Single substitutions in a nanobody directed at an AraC/XylS-type domain

The starting design was a 118-residue nanobody (VHH) seated against a loop and the neighbouring helices of an HTH AraC/XylS-type domain-containing protein from Oleiphilus sp. HI0043. All structures and binding effects described here were computed, and none was measured.

Target sequence: MPLEWKAITCVSADPVTAEMAAQQCKNELNRLMESRTLSDKVNELILSSVQFELSLEQTAKTLYMSKSTLIRKLKQEGKTFKLLMEDAKKKNAQYLLKKTDQKIDVIALQLGYEDVSNFGRSFKRWFGCAPSQYREG

Starting nanobody: QVQLVESGGGLVQAGGSLRLSCAASGSTSGIRSVGWYRQAPGKERELVAAIIFIYNPTYYADSVKGRFTISRDNAKNTVYLQMNSLKPEDTAVYYCAARDPYRFLVYWGQGTQVTVSS

Folding the sequences together gives this model.
Amino acid sequence: MPLEWKAITCVSADPVTAEMAAQQCKNELNRLMESRTLSDKVNELILSSVQFELSLEQTAKTLYMSKSTLIRKLKQEGKTFKLLMEDAKKKNAQYLLKKTDQKIDVIALQLGYEDVSNFGRSFKRWFGCAPSQYREG
Amino acid sequence: QVQLVESGGGLVQAGGSLRLSCAASGSTSGIRSVGWYRQAPGKERELVAAIIFIYNPTYYADSVKGRFTISRDNAKNTVYLQMNSLKPEDTAVYYCAARDPYRFLVYWGQGTQVTVSS
């Protein structure tokens, strides 16, 4: 789990104080984004995307660089866009299976898979078991 | 808790325009993106457009690119979908979904019907 996500989770007992605390966590995230590696910025965009619908081209444009520059700079950090995307999907899949009651086909859709079979294949490759077995075990 | 309310749907002639609104209320400070989905009768729900609140990159499905524009009014906690040059194939129930990556949650609205007649 990225450090900034842990630092952002703030709890308050009263609604006004809760909103002020949430704004403070948002401001802290923005500060951390400004000081982070390129991989961290790319990971934040991936995690914020809807259904993980974010291409390498769109990511490069958003960060004011060419596709080839983004690839090169990520490689200098030992990363690829594909690896970052896959890691984000793994973490989201684990959370959704263990911490929610969402049906597996809904989870597959949220992670950008066309169907449950494609999600199941990826999940088994990552964790060695089917999503349903993971949820129950 | 976040509640989303879609509005702006209705009946429109082919070639016409509609603007959908997705108004968010509740504990919205953790929301980082909004997507518009649609579901036609007998079809699966599909992502049509999305906006990420960090740097405001947008996504559009190929079927709507150039015709639909997603935008955000931060002061009103509202995301809009401007739909121009509407076609009968755009007929569907349109849903907004908001994503809170801090909580690993997606919030859904109840949907608004868009019907495009020929």

Numbering ran sequentially along each chain, not by an antibody scheme. The nanobody's framework residues Tyr37 and Leu47 met target Val50 and Gln51, while Arg32 and Ser33 of CDR1 met target Ser48. CDR2 spread from this loop region to target Glu44 and Thr62, and CDR3 reached target Leu47, Asn92 and Tyr95. Each mutant carried one nanobody substitution and was compared with the parent sequence, meaning the best design up to that point.

(1) Arg32Lys, in CDR1, raised predicted affinity. Lysine rested against target Ser48 just as arginine had, keeping the positive charge on a smaller end group. The unchanged contact did not explain the gain. Lys32 entered the parent sequence.

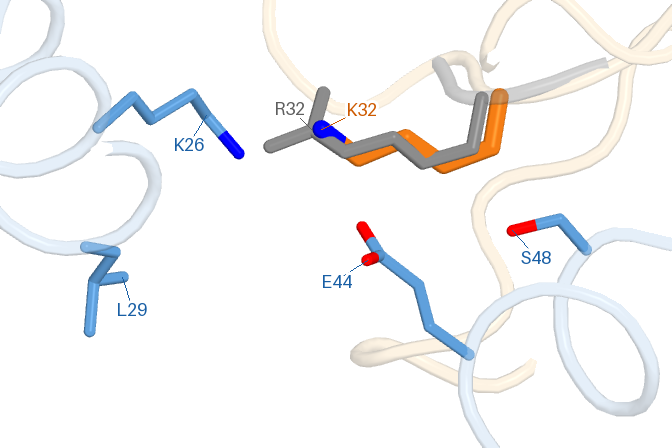
Arg32Lys, with the old side chain in gray, the new one in orange, and target Lys26, Leu29, Glu44 and Ser48 in blue. In every panel, a dashed line is a polar contact in that particular model; a bond that most other predictions lack is treated as absent in the text.

(2) Gly35Ile, in CDR1, was predicted to weaken binding greatly. Glycine had only grazed target Val50, and with isoleucine the nanobody could not be placed reliably on the target. A branched side chain probably took up room that the valine needed.

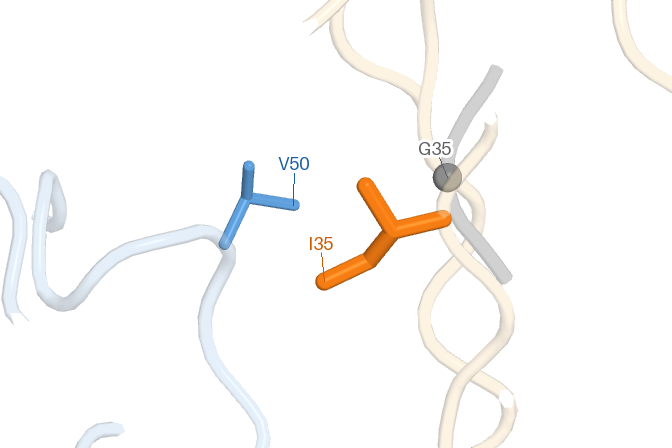
Gly35Ile beside target Val50.

(3) With Gly35Arg, predicted affinity fell sharply. Glycine's faint contact with target Val50 gave way to a complex with no dependable arrangement. Arginine is long and charged, and like isoleucine it may have crowded the target loop.

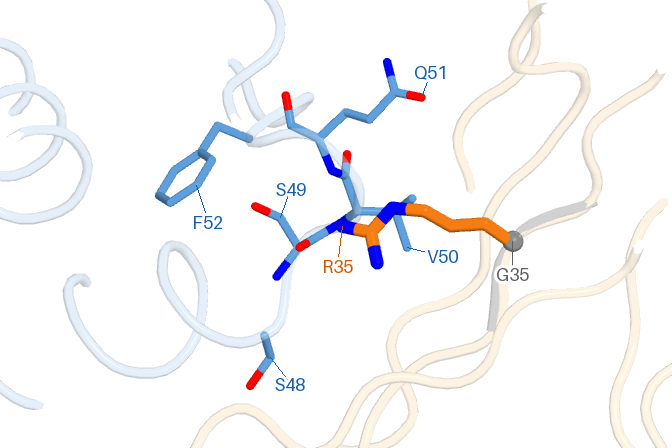
Gly35Arg overlaid on the parent pose, with target Ser48 to Phe52.

(4) Ser33Asp, in CDR1, was expected to hurt binding severely. Serine had formed a hydrogen bond to the backbone of target Ser48, whereas the mutant had no trustworthy binding position. A carboxylate cannot donate a hydrogen bond as a hydroxyl can, which may have broken this link.

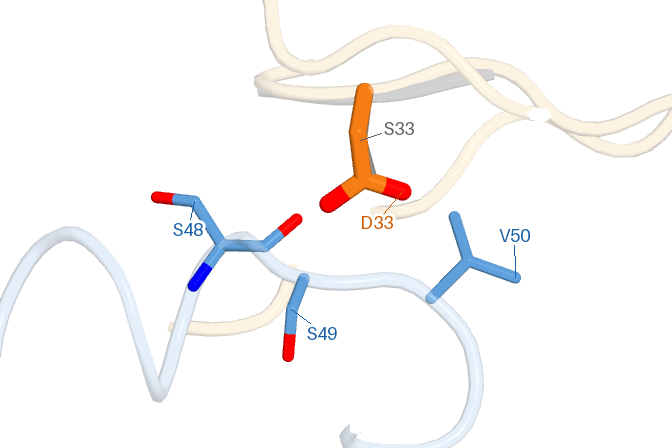
Ser33Asp overlaid on the parent pose, with target Ser48, Ser49 and Val50.

(5) Phe104Leu, in CDR3, lowered predicted affinity. Phenylalanine had lain against Asn92 and Tyr95 on a target helix, while leucine met target Tyr95 and Leu96 instead. Although still hydrophobic, leucine probably covered this surface less well than the flat aromatic ring.

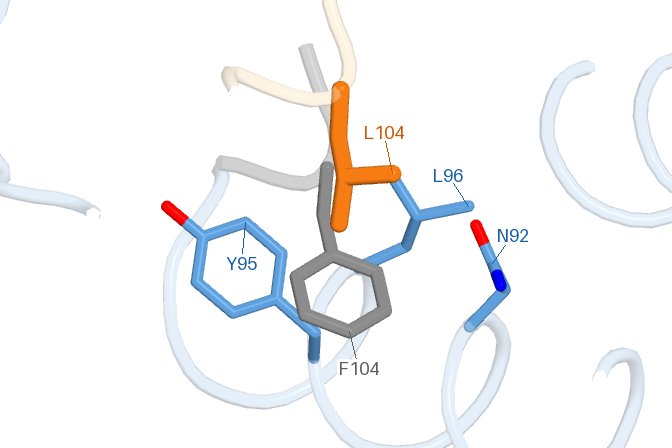
Phe104Leu with target Asn92, Tyr95 and Leu96.

(6) Gly30Trp, in CDR1, was expected to reduce affinity greatly. Glycine had brushed target Lys26, and tryptophan made no lasting contact with the target. So slight a contact did not account for the loss, though the bulky ring may have disturbed CDR1.

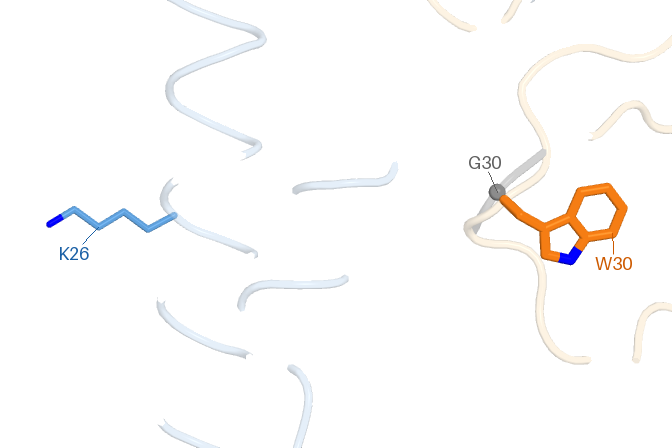
Gly30Trp with target Lys26.

(7) Predicted affinity fell steeply with Phe104Asp. Aspartate kept the contact with target Tyr95 but lost that with target Asn92. It fared worse than leucine had, suggesting that this patch favored a broad nonpolar side chain and was especially ill suited to a small charged one.

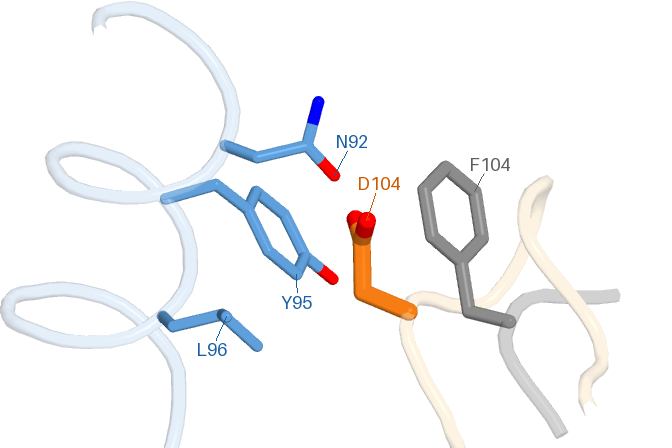
Phe104Asp with target Asn92, Tyr95 and Leu96.

(8) Pro101Ile, in CDR3, left predicted affinity about the same. Proline had leaned on target Leu47, whereas isoleucine found no consistent partner, and the nanobody's own Leu47 also lost touch with target Val50. Neither contact appeared essential, but with no gain the parent sequence kept Pro101.

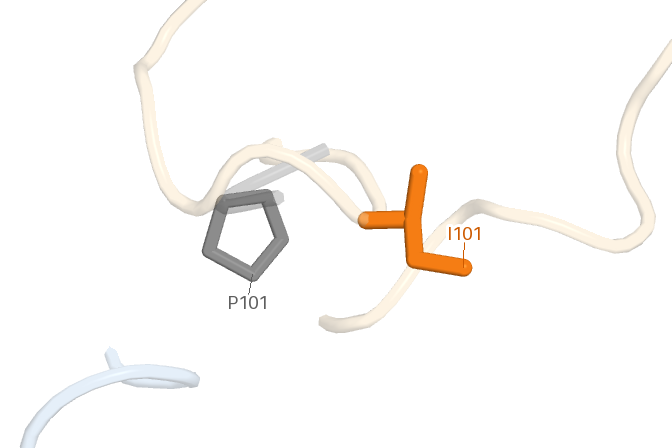
Pro101Ile, with the parent nanobody overlaid on the mutant pose and no target residue near enough to draw.

(9) Gly30Glu was predicted to have little effect on binding. The marginal contact with target Lys26 disappeared, and glutamate formed no persistent salt bridge in its place. Position 30 thus seemed not to require glycine, although it had not tolerated tryptophan. The substitution was not kept.

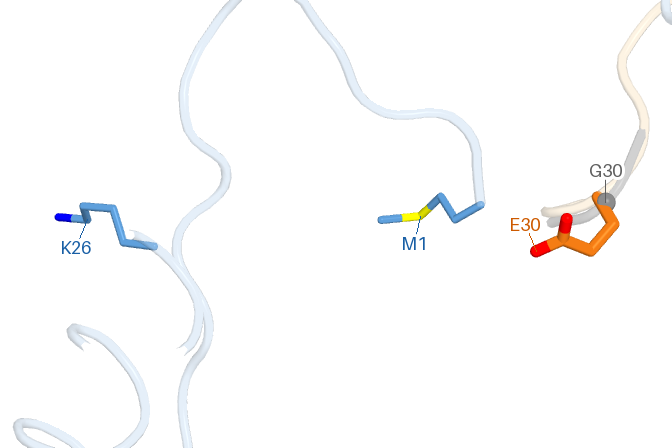
Gly30Glu with target Met1 and Lys26.

(10) Arg99Val, in CDR3, was predicted to strengthen binding. Arginine had hydrogen-bonded to the backbone of target Leu47 and Ser49 and lain against target Val50. Valine kept only the last contact, and the nanobody shifted on the target. A compact nonpolar side chain may have suited the target's valine well enough to outweigh the lost hydrogen bonds. Val99 joined Lys32 in the parent sequence.

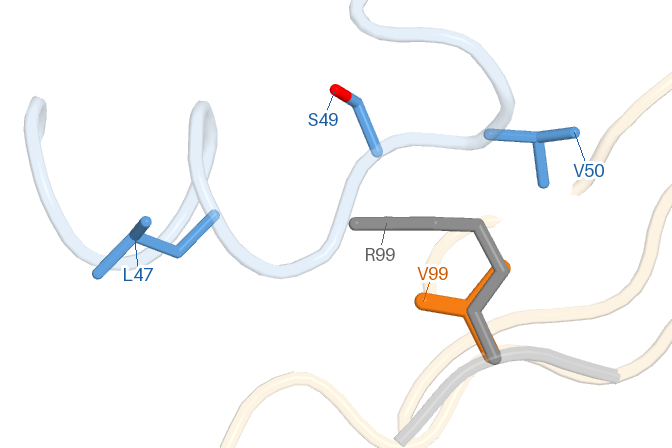
Arg99Val, with the parent nanobody overlaid on the mutant pose, beside target Leu47, Ser49 and Val50.

(11) Pro57Ser, in CDR2, caused a large fall in predicted affinity. Proline had rested on target Thr62, and serine formed hydrogen bonds to target Gln58 and Thr62. The nanobody moved, however: its Pro101 gained contact with target Ser48, while its Lys32 left that residue and its Ile54 left target Glu44. Proline's rigid ring may have held CDR2 in a shape worth more than the new bonds.

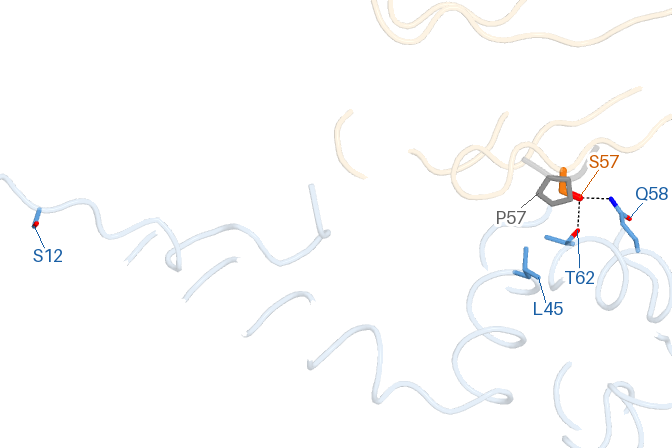
Pro57Ser with target Ser12, Leu45, Gln58 and Thr62.

(12) Ser33Gly was expected to reduce affinity markedly. Serine had bonded to the backbone of target Ser48, and without its side chain the nanobody's placement became uncertain. Since glycine added neither bulk nor charge, the missing hydroxyl or a looser CDR1 was the likelier cause.

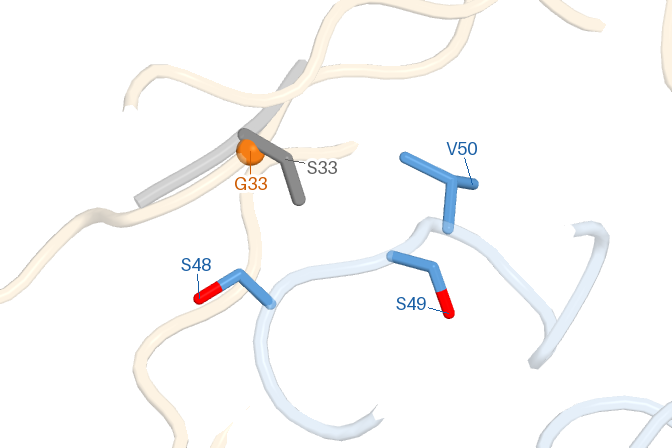
Ser33Gly overlaid on the parent pose, with target Ser48, Ser49 and Val50.

(13) Predicted affinity was essentially unchanged by Tyr102Arg, in CDR3. Tyrosine had only skimmed target Glu44, and arginine, despite its complementary charge, held no stable contact. The nanobody shifted, but this side chain appeared peripheral. The parent sequence retained Tyr102.

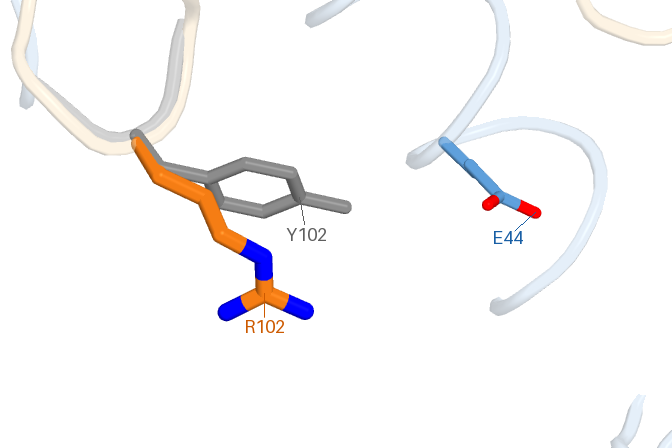
Tyr102Arg with target Glu44.

(14) Gly35Ser was predicted to weaken binding substantially. Serine, like glycine, only just reached target Val50, but the nanobody settled differently. Its Tyr59 gained contact with target Gln58 and a hydrogen bond to target Thr62, and its Val99 met target Ser48. Meanwhile its Lys32 left target Ser48, and its Leu47 left target Val50 and Gln51. Even a small side chain here seemed enough to unseat the target loop from the framework.

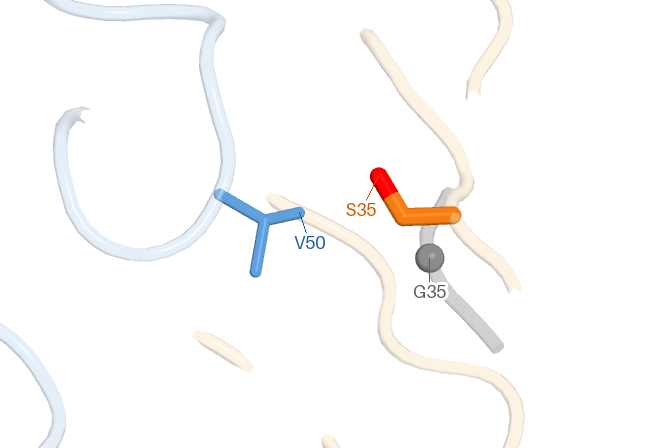
Gly35Ser beside target Val50.

(15) With Ser33Pro, predicted affinity fell far below that of the parent sequence. The hydrogen bond to the backbone of target Ser48 was replaced by no well-defined interaction, as the complex could not be modelled with confidence. Proline lacks the hydroxyl and may also have distorted CDR1.

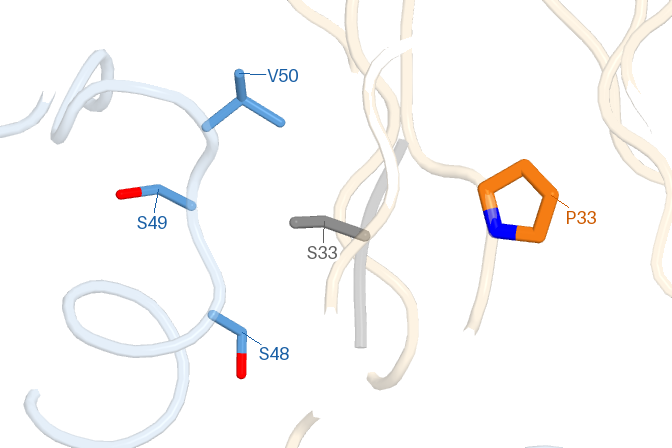
Ser33Pro overlaid on the parent pose, with target Ser48, Ser49 and Val50.

(16) Ser33Met was expected to hurt binding badly. Where serine had engaged the backbone of target Ser48, methionine yielded no convincing bound arrangement. Its long nonpolar side chain could not donate a hydrogen bond and was probably too large for the site.

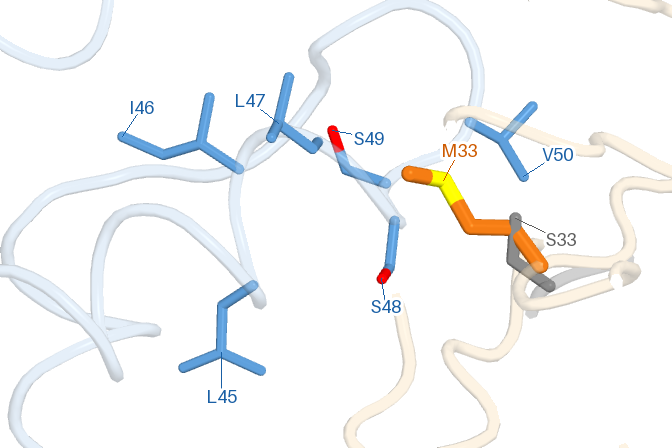
Ser33Met overlaid on the parent pose, with target Leu45 to Val50.

(17) Ser33Thr sharply lowered predicted affinity. Threonine retained a hydroxyl like that of the serine bonded to target Ser48, yet the nanobody had no reliable position. A hydroxyl alone was apparently insufficient, perhaps because the added methyl group crowded the site or turned the hydroxyl away.

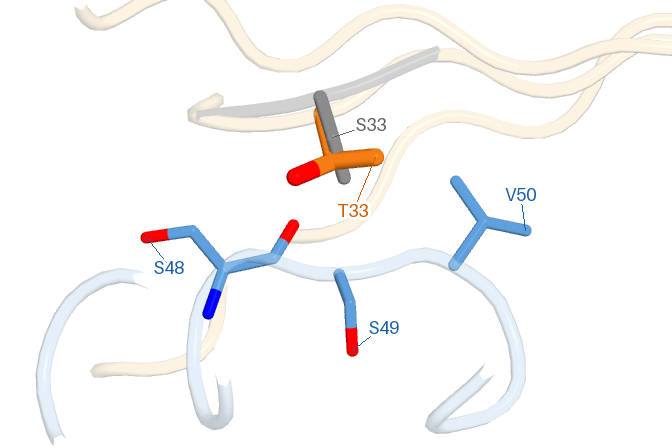
Ser33Thr overlaid on the parent pose, with target Ser48, Ser49 and Val50.

(18) Leu105Gln, in CDR3, was expected to enhance affinity. Neither residue touched the target consistently, so the contacts offered no explanation. A polar side chain may have acted indirectly, through the shape or solvent exposure of CDR3. Gln105 was kept.

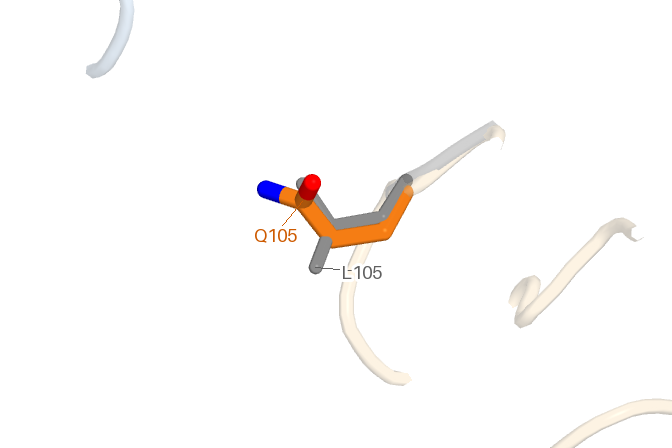
Leu105Gln, with no target residue near enough to draw.

The best design overall was Arg32Lys/Arg99Val/Leu105Gln. Its predicted binding was far better than that of the starting design, and its interface was modelled with confidence.

Final nanobody: QVQLVESGGGLVQAGGSLRLSCAASGSTSGIKSVGWYRQAPGKERELVAAIIFIYNPTYYADSVKGRFTISRDNAKNTVYLQMNSLKPEDTAVYYCAAVDPYRFQVYWGQGTQVTVSS

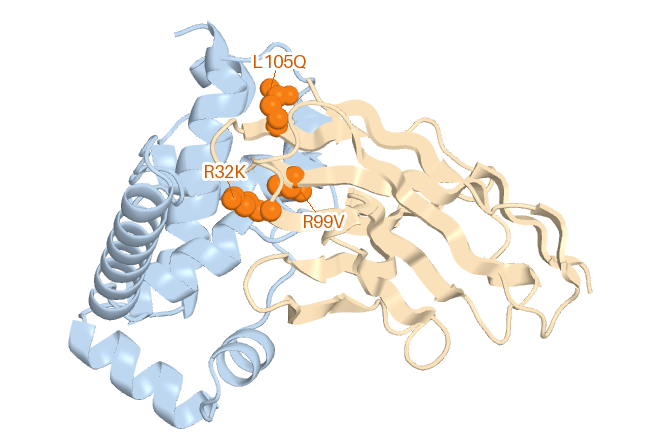
The final complex, with the target in pale blue, the nanobody in pale orange and the Arg32Lys/Arg99Val/Leu105Gln side chains as orange spheres.

Taken together, the predictions favored a close fit around target Ser48 to Gln51. Target Val50 was surrounded by nanobody Tyr37, Leu47, Ala50 and Val99, with Tyr37 also hydrogen-bonding to target Gln51. Of these nanobody positions only 99 was varied, and compact, nonpolar valine was preferred to arginine. Nearby, the predictions favored glycine at nanobody position 35, probably to leave room, and serine at 33 for its bond to the target backbone. Every replacement tried at either position, even a conservative one, was strongly disfavored. Lysine was preferred to arginine at position 32.

On the flanks, the predictions favored a rigid proline at nanobody position 57, against target Thr62, and aromatic phenylalanine at 104, against target Asn92 and Tyr95. They argued against smaller or charged residues at 104, tryptophan at 30, and giving up Pro57 for extra hydrogen bonds. Charges placed near oppositely charged target residues at nanobody positions 30 and 102 brought no predicted benefit, whereas glutamine was favored over leucine at 105 without any lasting contact with the target.